# Mutations in a minibinder against ribosomal protein bS6

The target was bS6, a protein of the small ribosomal subunit, from Chloroflexota. Its site comprised a strand running from Arg87 to Arg92, the helical residues Leu72, Glu76 and Lys80, and a loop bearing Ala49 and Tyr50.

Target sequence: MRNYELTVIVSPEVEEEALEGAIDKVKQFVAAGGGQVTNVDIWGRRRLAYPIRKHLEGYYAVIQAQISQEALPELERNLKLSEDVIRYLLVRLDA

Starting binder sequence: GLKAPAEVESNGYRVDLLYEDGIIYIKVGPLGSKREVEARSGYDPLEDDRLQVTIRLGKKRAVIIDIRLDVTEDDLDADNARLTAKVYDANQ

In silico complex, binder last:
Amino acid sequence: MRNYELTVIVSPEVEEEALEGAIDKVKQFVAAGGGQVTNVDIWGRRRLAYPIRKHLEGYYAVIQAQISQEALPELERNLKLSEDVIRYLLVRLDA
Amino acid sequence: GLKAPAEVESNGYRVDLLYEDGIIYIKVGPLGSKREVEARSGYDPLEDDRLQVTIRLGKKRAVIIDIRLDVTEDDLDADNARLTAKVYDANQ
Repeated sequence: MRNYELTVIVSPEVEEEALEGAIDKVKQFVAAGGGQVTNVDIWGRRRLAYPIRKHLEGYYAVIQAQISQEALPELERNLKLSEDVIRYLLVRLDA
Repeated sequence: GLKAPAEVESNGYRVDLLYEDGIIYIKVGPLGSKREVEARSGYDPLEDDRLQVTIRLGKKRAVIIDIRLDVTEDDLDADNARLTAKVYDANQ
């Protein structure tokens, strides 16, 4: 298990009342690989520095989690297949 | 497979990039330091023009890495595609 920061950008086409559900699915992707989410910080709707999939805005959420290296490929597969997530960044926090 | 650029020394940073199977792997740290942040993100060259990420290097500093996958006109084979990056201080 290693500490990660997972930043996701959720499509602006997701209704605001559905945003928590979209983030819950991301948390479920982490948990499905045996990981543990330790914090979620929802930043809200933000203008993007450049268009992503032709969107000029997105919902930002920052998730702190413990994730094993063996679980990363499946987590990334699920994130790439998600219709709601238009971008993610995984940053390893411990050396 | 794709070729990655060598370490990019820009604005006092080292950047090492690798693209494999739809994932960009990133290592970045200050020039002359052993400190290094590892990050990864999805990248689809058929869907994405570029990938720009912001990576925090401690509490007060962040770097923006603007990544593109380029195929040159002399490259008739995807194995000769080139991964390039520009690195900036995030001044915000």

The 92-residue binder paired its fourth strand with the target strand, while its fifth strand and the preceding loop lay against target Arg87, Leu89 and Tyr50. All structures and binding changes were computed, and none was measured in the laboratory. Each candidate was compared with the reference, the best design up to that point. Below, residues belong to the binder unless assigned to the target.

## A39Y and R40Y

In the model, A39Y with R40Y left the binder far worse at binding. In strand 4, Ala39 had rested against target Val91, while Arg40 had formed a salt bridge with target Glu76 and lain against target Leu72 and Leu90. The candidate could not be placed reliably, so crowding by the rings and loss of the charge were only possible causes.

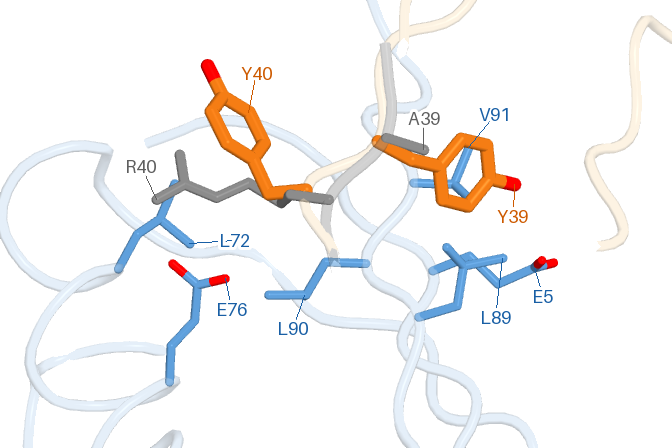
R40Y and A39Y overlaid on the reference pose near target Glu76, Leu90 and Val91, with old side chains gray, new ones orange and target residues blue. Throughout, dashed lines are the polar contacts of just the one model drawn; a bond that most other predictions lack is treated as absent in the text.

## A39E, D48Q and I55V

The predicted outcome of A39E, D48Q and I55V was a large loss of binding. No dependable arrangement emerged. Glu39 may have brought charge against nonpolar target Val91, and Gln48 could not reproduce the salt bridges from the loop residue Asp48 to target Arg53 and Arg87. Ile55 had made no consistent contact.

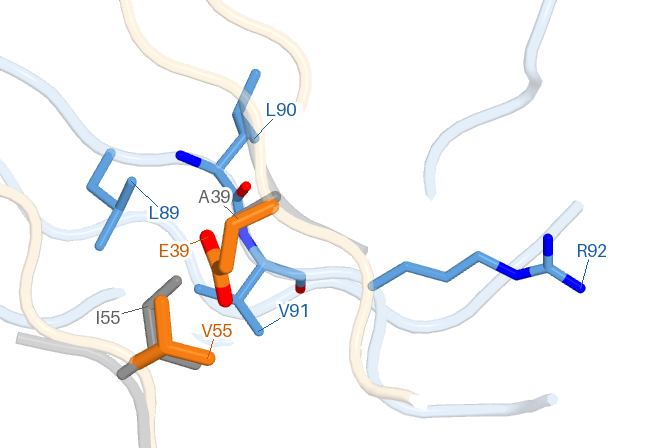
A39E and I55V overlaid on the reference pose near target Leu89, Val91 and Arg92.

## I23E, E38V and L51I

Following I23E, E38V and L51I, the complex showed severely impaired predicted binding. Ile23, in strand 3, had lain against target Glu76 and Lys80, Glu38 had paired with target Arg92, and Leu51, in strand 5, had touched target Arg87. Charge repulsion at position 23 was conceivable, but the pose was too uncertain to establish a cause.

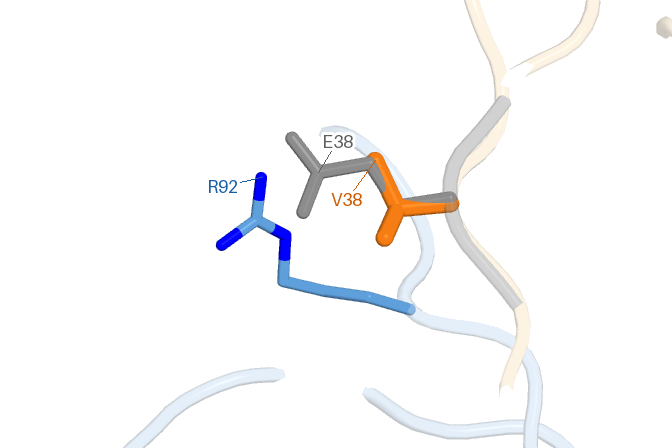
E38V beside target Arg92.

## E38I, D48I and L51F

The candidate with E38I, D48I and L51F seemed, by prediction, to bind less strongly than the reference. Ile38 kept the backbone hydrogen bond to target Arg92, and Phe51 still lay against target Arg87. The salt bridges of Glu38 and Asp48 disappeared, however, suggesting that nonpolar groups had not compensated for the missing charges.

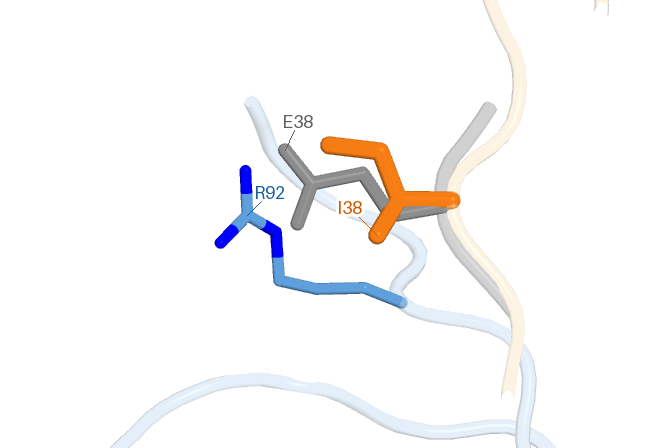
E38I beside target Arg92.

## I23G and L51Y

In the model, I23G with L51Y left the binder no better or worse at binding. Gly23 gave up contact with target Glu76 and only grazed target Lys80, while Tyr51 took over the contact with target Arg87. Unless the mutations offset each other, the bulk of Ile23 was dispensable and position 51 had room for a ring.

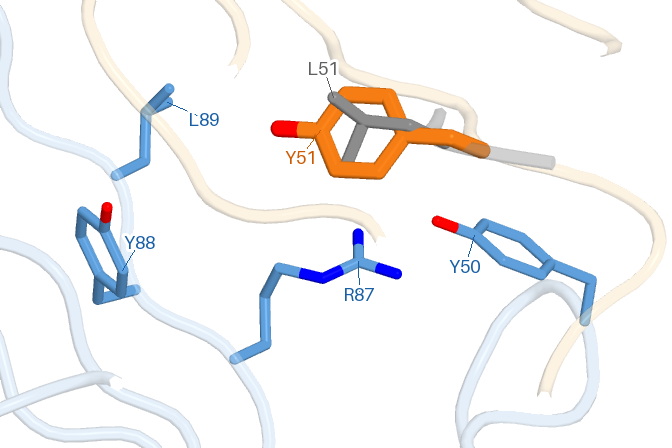
L51Y among target Tyr50, Arg87, Tyr88 and Leu89.

## G22L and S41D

The computed outcome of G22L and S41D was a loss of binding. In its loop, Leu22 scarcely reached target Lys80, much like the glycine. In strand 4, Asp41 exchanged the serine's hydrogen bond to the backbone of target Tyr88 for a salt bridge with target Arg87. It also lay against nonpolar target Leu89, possibly a costly setting for a charge.

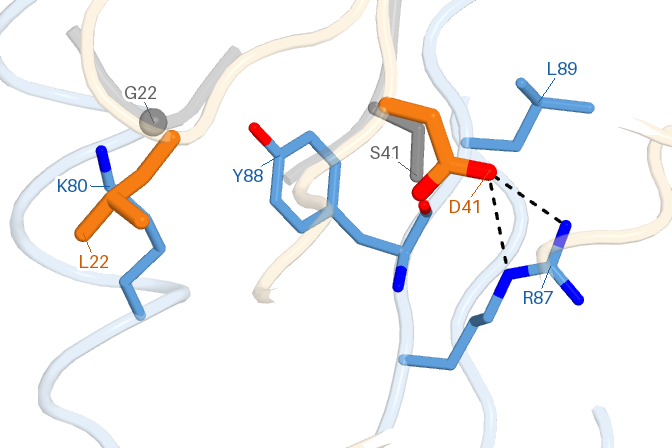
S41D and G22L near target Lys80, Arg87 and Leu89.

## E38Q and R40A

Following E38Q and R40A, the modelled complex showed impaired binding. Both positions kept their backbone hydrogen bonds, but the side-chain contacts with target Arg92, Glu76, Leu72 and Leu90 vanished. Strand pairing, even with a new hydrogen bond from Tyr25 to target Glu76, apparently could not make up for them.

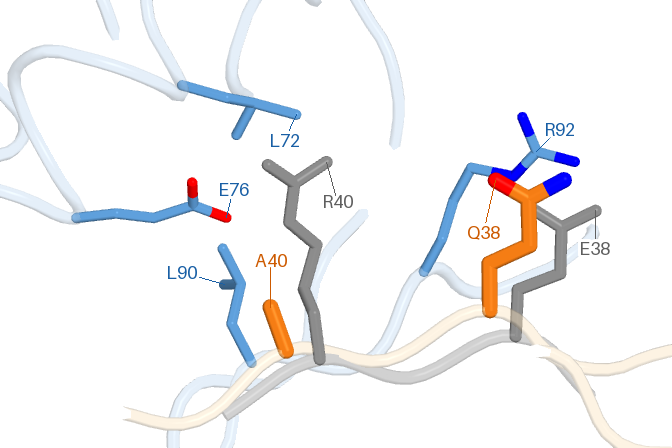
R40A and E38Q near target Leu72, Glu76, Leu90 and Arg92.

## E38M, R40P and L51Y

The candidate with E38M, R40P and L51Y was predicted to bind far less strongly than the reference. It adopted no trustworthy pose. Proline lacks a backbone amide hydrogen and fits strands poorly, so Pro40 may have broken the pairing with target Leu90. Neither it nor Met38 could supply the former salt bridges.

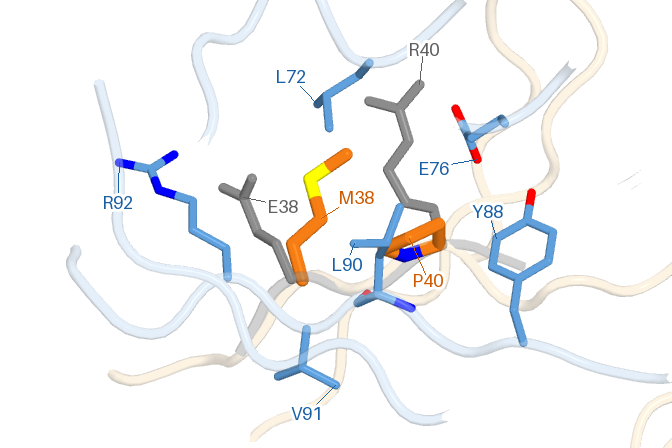
R40P and E38M overlaid on the reference pose near target Glu76, Leu90 and Arg92.

## D48S, R50P and L51Y

In the model, D48S, R50P and L51Y left the binder worse at binding. Ser48 lost the salt bridges to target Arg53 and Arg87, and Pro50 lost the arginine's contact with target Tyr50. Tyr51 still met target Arg87 and had been tolerated earlier, making the loop mutations the likelier cause.

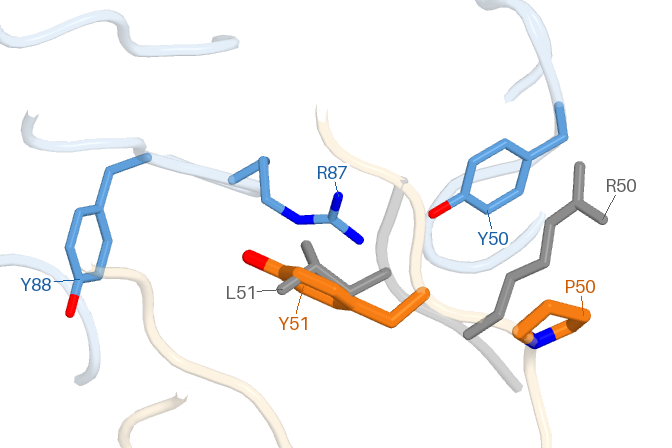
L51Y and R50P near target Tyr50, Arg87 and Tyr88.

## I23T and G58D

The predicted outcome of I23T and G58D was a gain in binding. Where isoleucine had merely touched target Glu76 and Lys80, Thr23 formed hydrogen bonds with them, and the Gly22 backbone also bonded to that lysine. A small hydroxyl group plausibly suited this charged patch, although Asp58, in strand 5 without lasting target contact, may have contributed indirectly. Both mutations entered the reference.

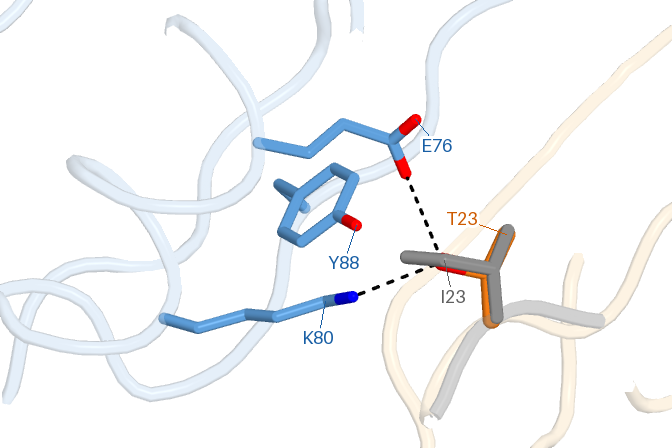
I23T beside target Glu76, Lys80 and Tyr88.

## S41A, R50I and Y88F

Following S41A, R50I and Y88F, the complex showed essentially unchanged predicted binding. Ala41 traded the hydrogen bond to target Tyr88 for contact with target Leu89. Ile50 lay against target Tyr50, as arginine had, and Asp66 of strand 6 gained a hydrogen bond to that tyrosine. The binder's own position 88 stayed off the interface, and the reference was retained.

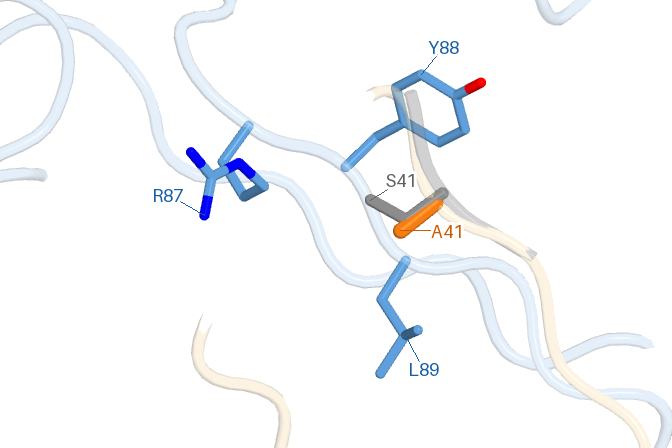
S41A beside target Arg87, Tyr88 and Leu89.

## S41I, R50W and Q52V

The candidate with S41I, R50W and Q52V was expected to bind about as strongly as the reference. Ile41 settled against target Arg87 and Leu89, and Val52 preserved the glutamine's contact with target Tyr50. Trp50 did not engage the target consistently, and Asp48 lost its salt bridge to target Arg87, so gains and losses may have cancelled.

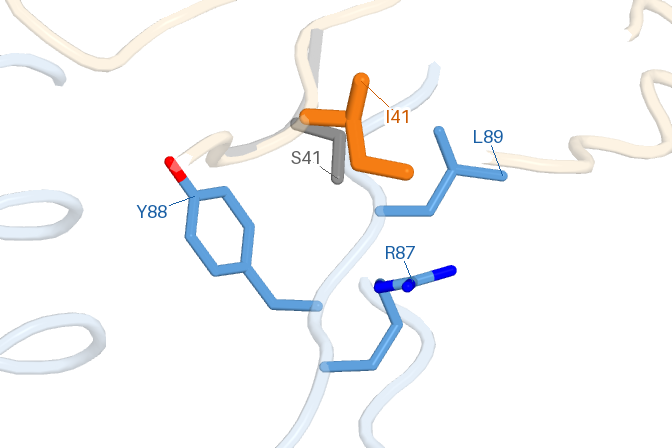
S41I beside target Arg87, Tyr88 and Leu89.

## A39L, E47K and D48Y

In the model, A39L, E47K and D48Y left the binder much worse at binding. Leu39 reached target Leu89 as well as Val91. In the loop, however, Lys47 placed a positive charge near target Arg53, and Tyr48 forfeited the salt bridge to target Arg87. Poorer charge complementarity was a plausible cause, though strain from the larger Leu39 could not be excluded.

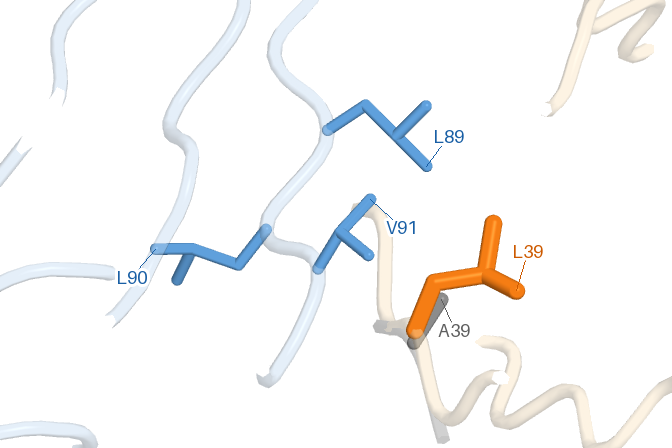
A39L beside target Leu89, Leu90 and Val91.

## S41E, D48E and D66Y

The computed outcome of S41E, D48E and D66Y was a loss of binding. Glu41 acquired a salt bridge to target Arg87 while Glu48 lost one, and Tyr66 made no stable contact. Arg50 and Leu51 also parted from target Tyr50 and Arg87, respectively. Keeping a negative charge at position 48 was thus not enough here to preserve its pairing.

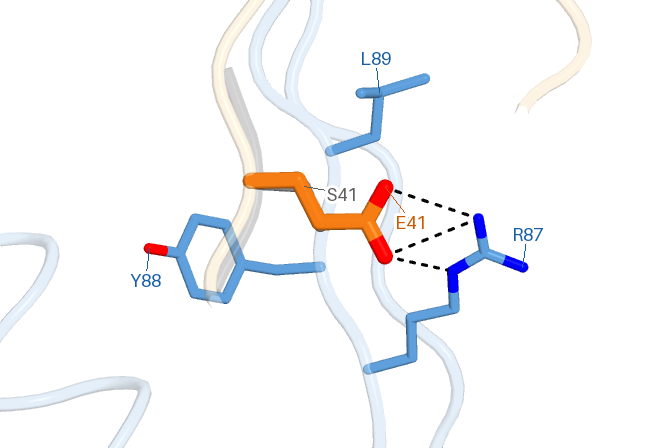
S41E beside target Arg87, Tyr88 and Leu89.

## S10Q, S41A and R50I

Following S10Q, S41A and R50I, the modelled complex showed improved binding. Ile50 lay against target Tyr50, with which Asp66 again gained a hydrogen bond. Ala41 only brushed target Tyr88 and Leu89, and Thr23 lost its bond to target Glu76. S41A and R50I had been neutral alongside Y88F, and since Gln10 in strand 1 lay off the interface, the contacts did not explain the difference. All three mutations were carried forward.

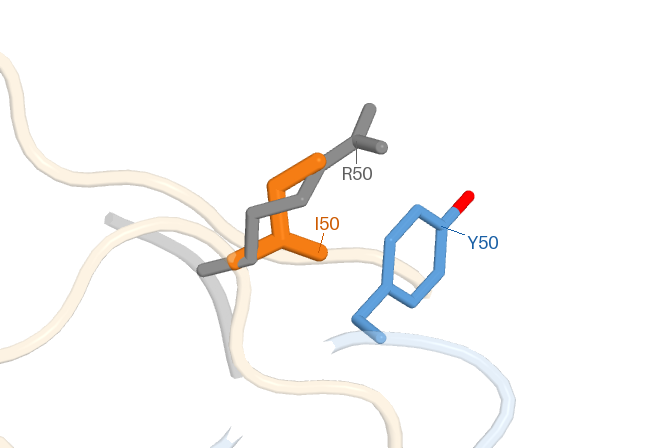
R50I beside target Tyr50.

## G22K, A41D and T54R

The candidate with G22K, A41D and T54R seemed, by prediction, to bind far less strongly than the reference. Lys22 kept the backbone bond to target Lys80, and Arg54, like the threonine, hardly reached target Leu89. Asp41 paired with target Arg87 while Asp48 lost that partner and Ile50 left target Tyr50. The two aspartates may have competed for the arginine.

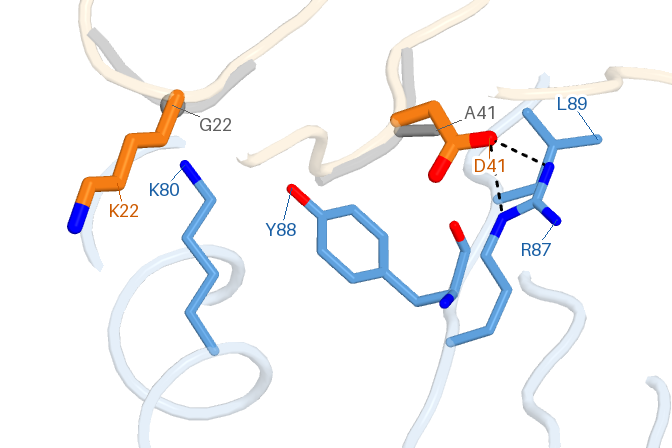
A41D and G22K near target Lys80, Arg87 and Leu89.

## G42T and I50E

In the model, G42T with I50E left the binder far worse at binding. In strand 4, Thr42 added contacts with target Lys80 and Tyr88, and Glu50 added a hydrogen bond to target Tyr50. Meanwhile Gly22 lost its bond to target Lys80, and Arg40 left target Leu72. Threonine may have crowded the space left by glycine, but the contacts did not clearly account for so large a decline.

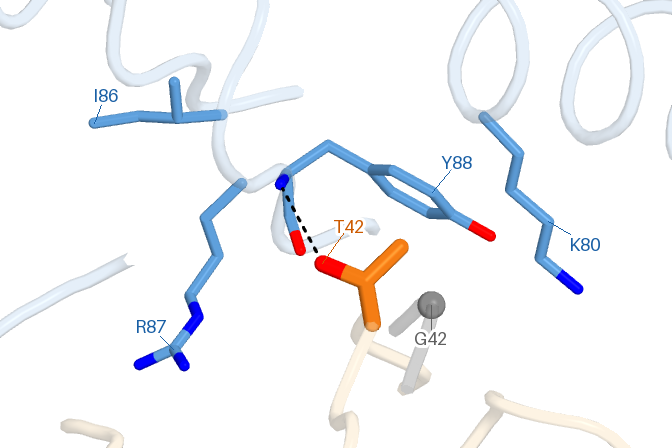
G42T among target Lys80, Ile86, Arg87 and Tyr88.

## G22W, R40I and Q52W

The predicted outcome of G22W, R40I and Q52W was a loss of binding. Trp52 spread across target Leu48, Ala49 and Tyr50, but Trp22 lost the backbone bond to target Lys80, and Asp48 lost its salt bridge. Ile40 kept only the backbone bond to target Leu90, suggesting again that arginine's reach and charge mattered.

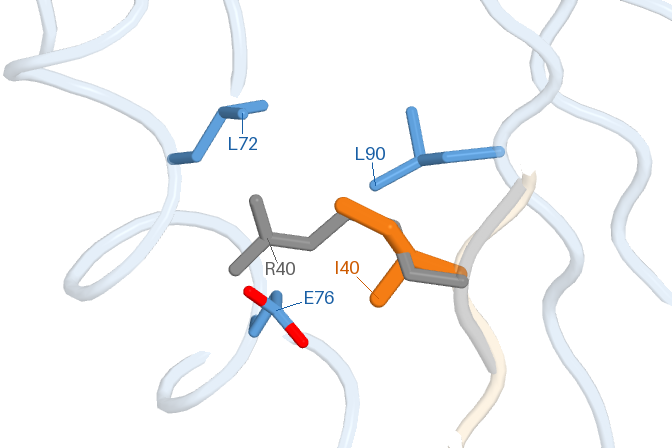
R40I beside target Leu72, Glu76 and Leu90.

## E38Y, I50V and L51M

Following E38Y, I50V and L51M, the complex showed no real change in predicted binding. Tyr38 kept the backbone bond to target Arg92 and lay against its side chain, perhaps compensating for the lost salt bridge. Val50 and Met51 maintained the contacts with target Tyr50 and Arg87, respectively. The reference was retained.

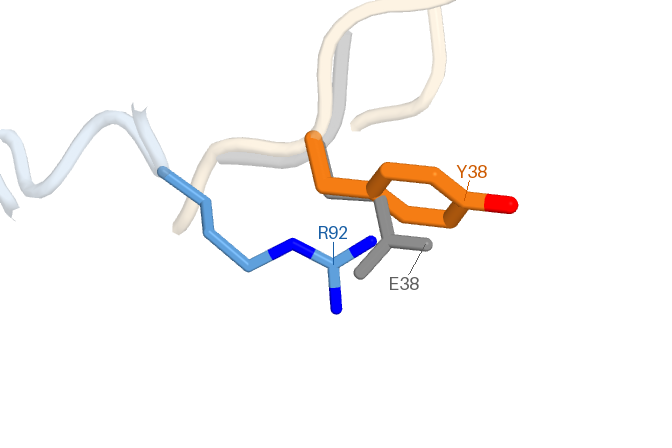
E38Y beside target Arg92.

## The final design

The best design carried S10Q, I23T, S41A, R50I and G58D. It was predicted to bind far better than the starting binder, with a confidently modelled interface.

Final binder sequence: GLKAPAEVEQNGYRVDLLYEDGTIYIKVGPLGSKREVEARAGYDPLEDDILQVTIRLDKKRAVIIDIRLDVTEDDLDADNARLTAKVYDANQ

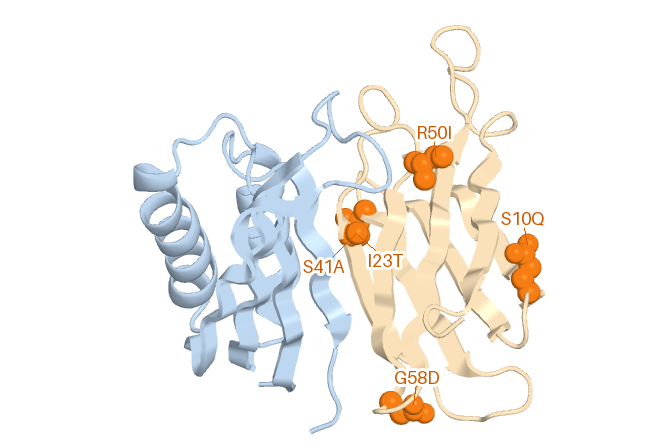
The final complex, with the target pale blue, the binder pale orange and side chains differing from the start as orange spheres.

## What the target favored in a binder

Because mutations were always combined, preferences at single positions remained inferences. The predictions favored a strand paired with target Tyr88, Leu90 and Arg92 through binder positions 42, 40 and 38. Along it they favored a small Ala39 against target Val91 and a long, positive Arg40 reaching target Glu76 and Leu72. Asp48 was the preferred partner for target Arg87. Every candidate that replaced residue 39, 40 or 48 fared worse, as did those that added a side chain to Gly22 or Gly42.

Around this core, the predictions favored threonine at position 23 beside target Lys80, an uncharged residue at 41, and isoleucine or valine at 50 against target Tyr50, supported by Asp66. Contacts from Gln52 to target Tyr50 and from Val53 to target Leu89 persisted in the final design. Position 38 accepted glutamate or tyrosine against target Arg92, and position 51 accepted leucine, methionine or tyrosine against target Arg87.

The predictions argued against an acid at position 41, a positive charge near target Arg53, proline in the pairing strand or at position 50, and new contacts gained at the expense of existing ones.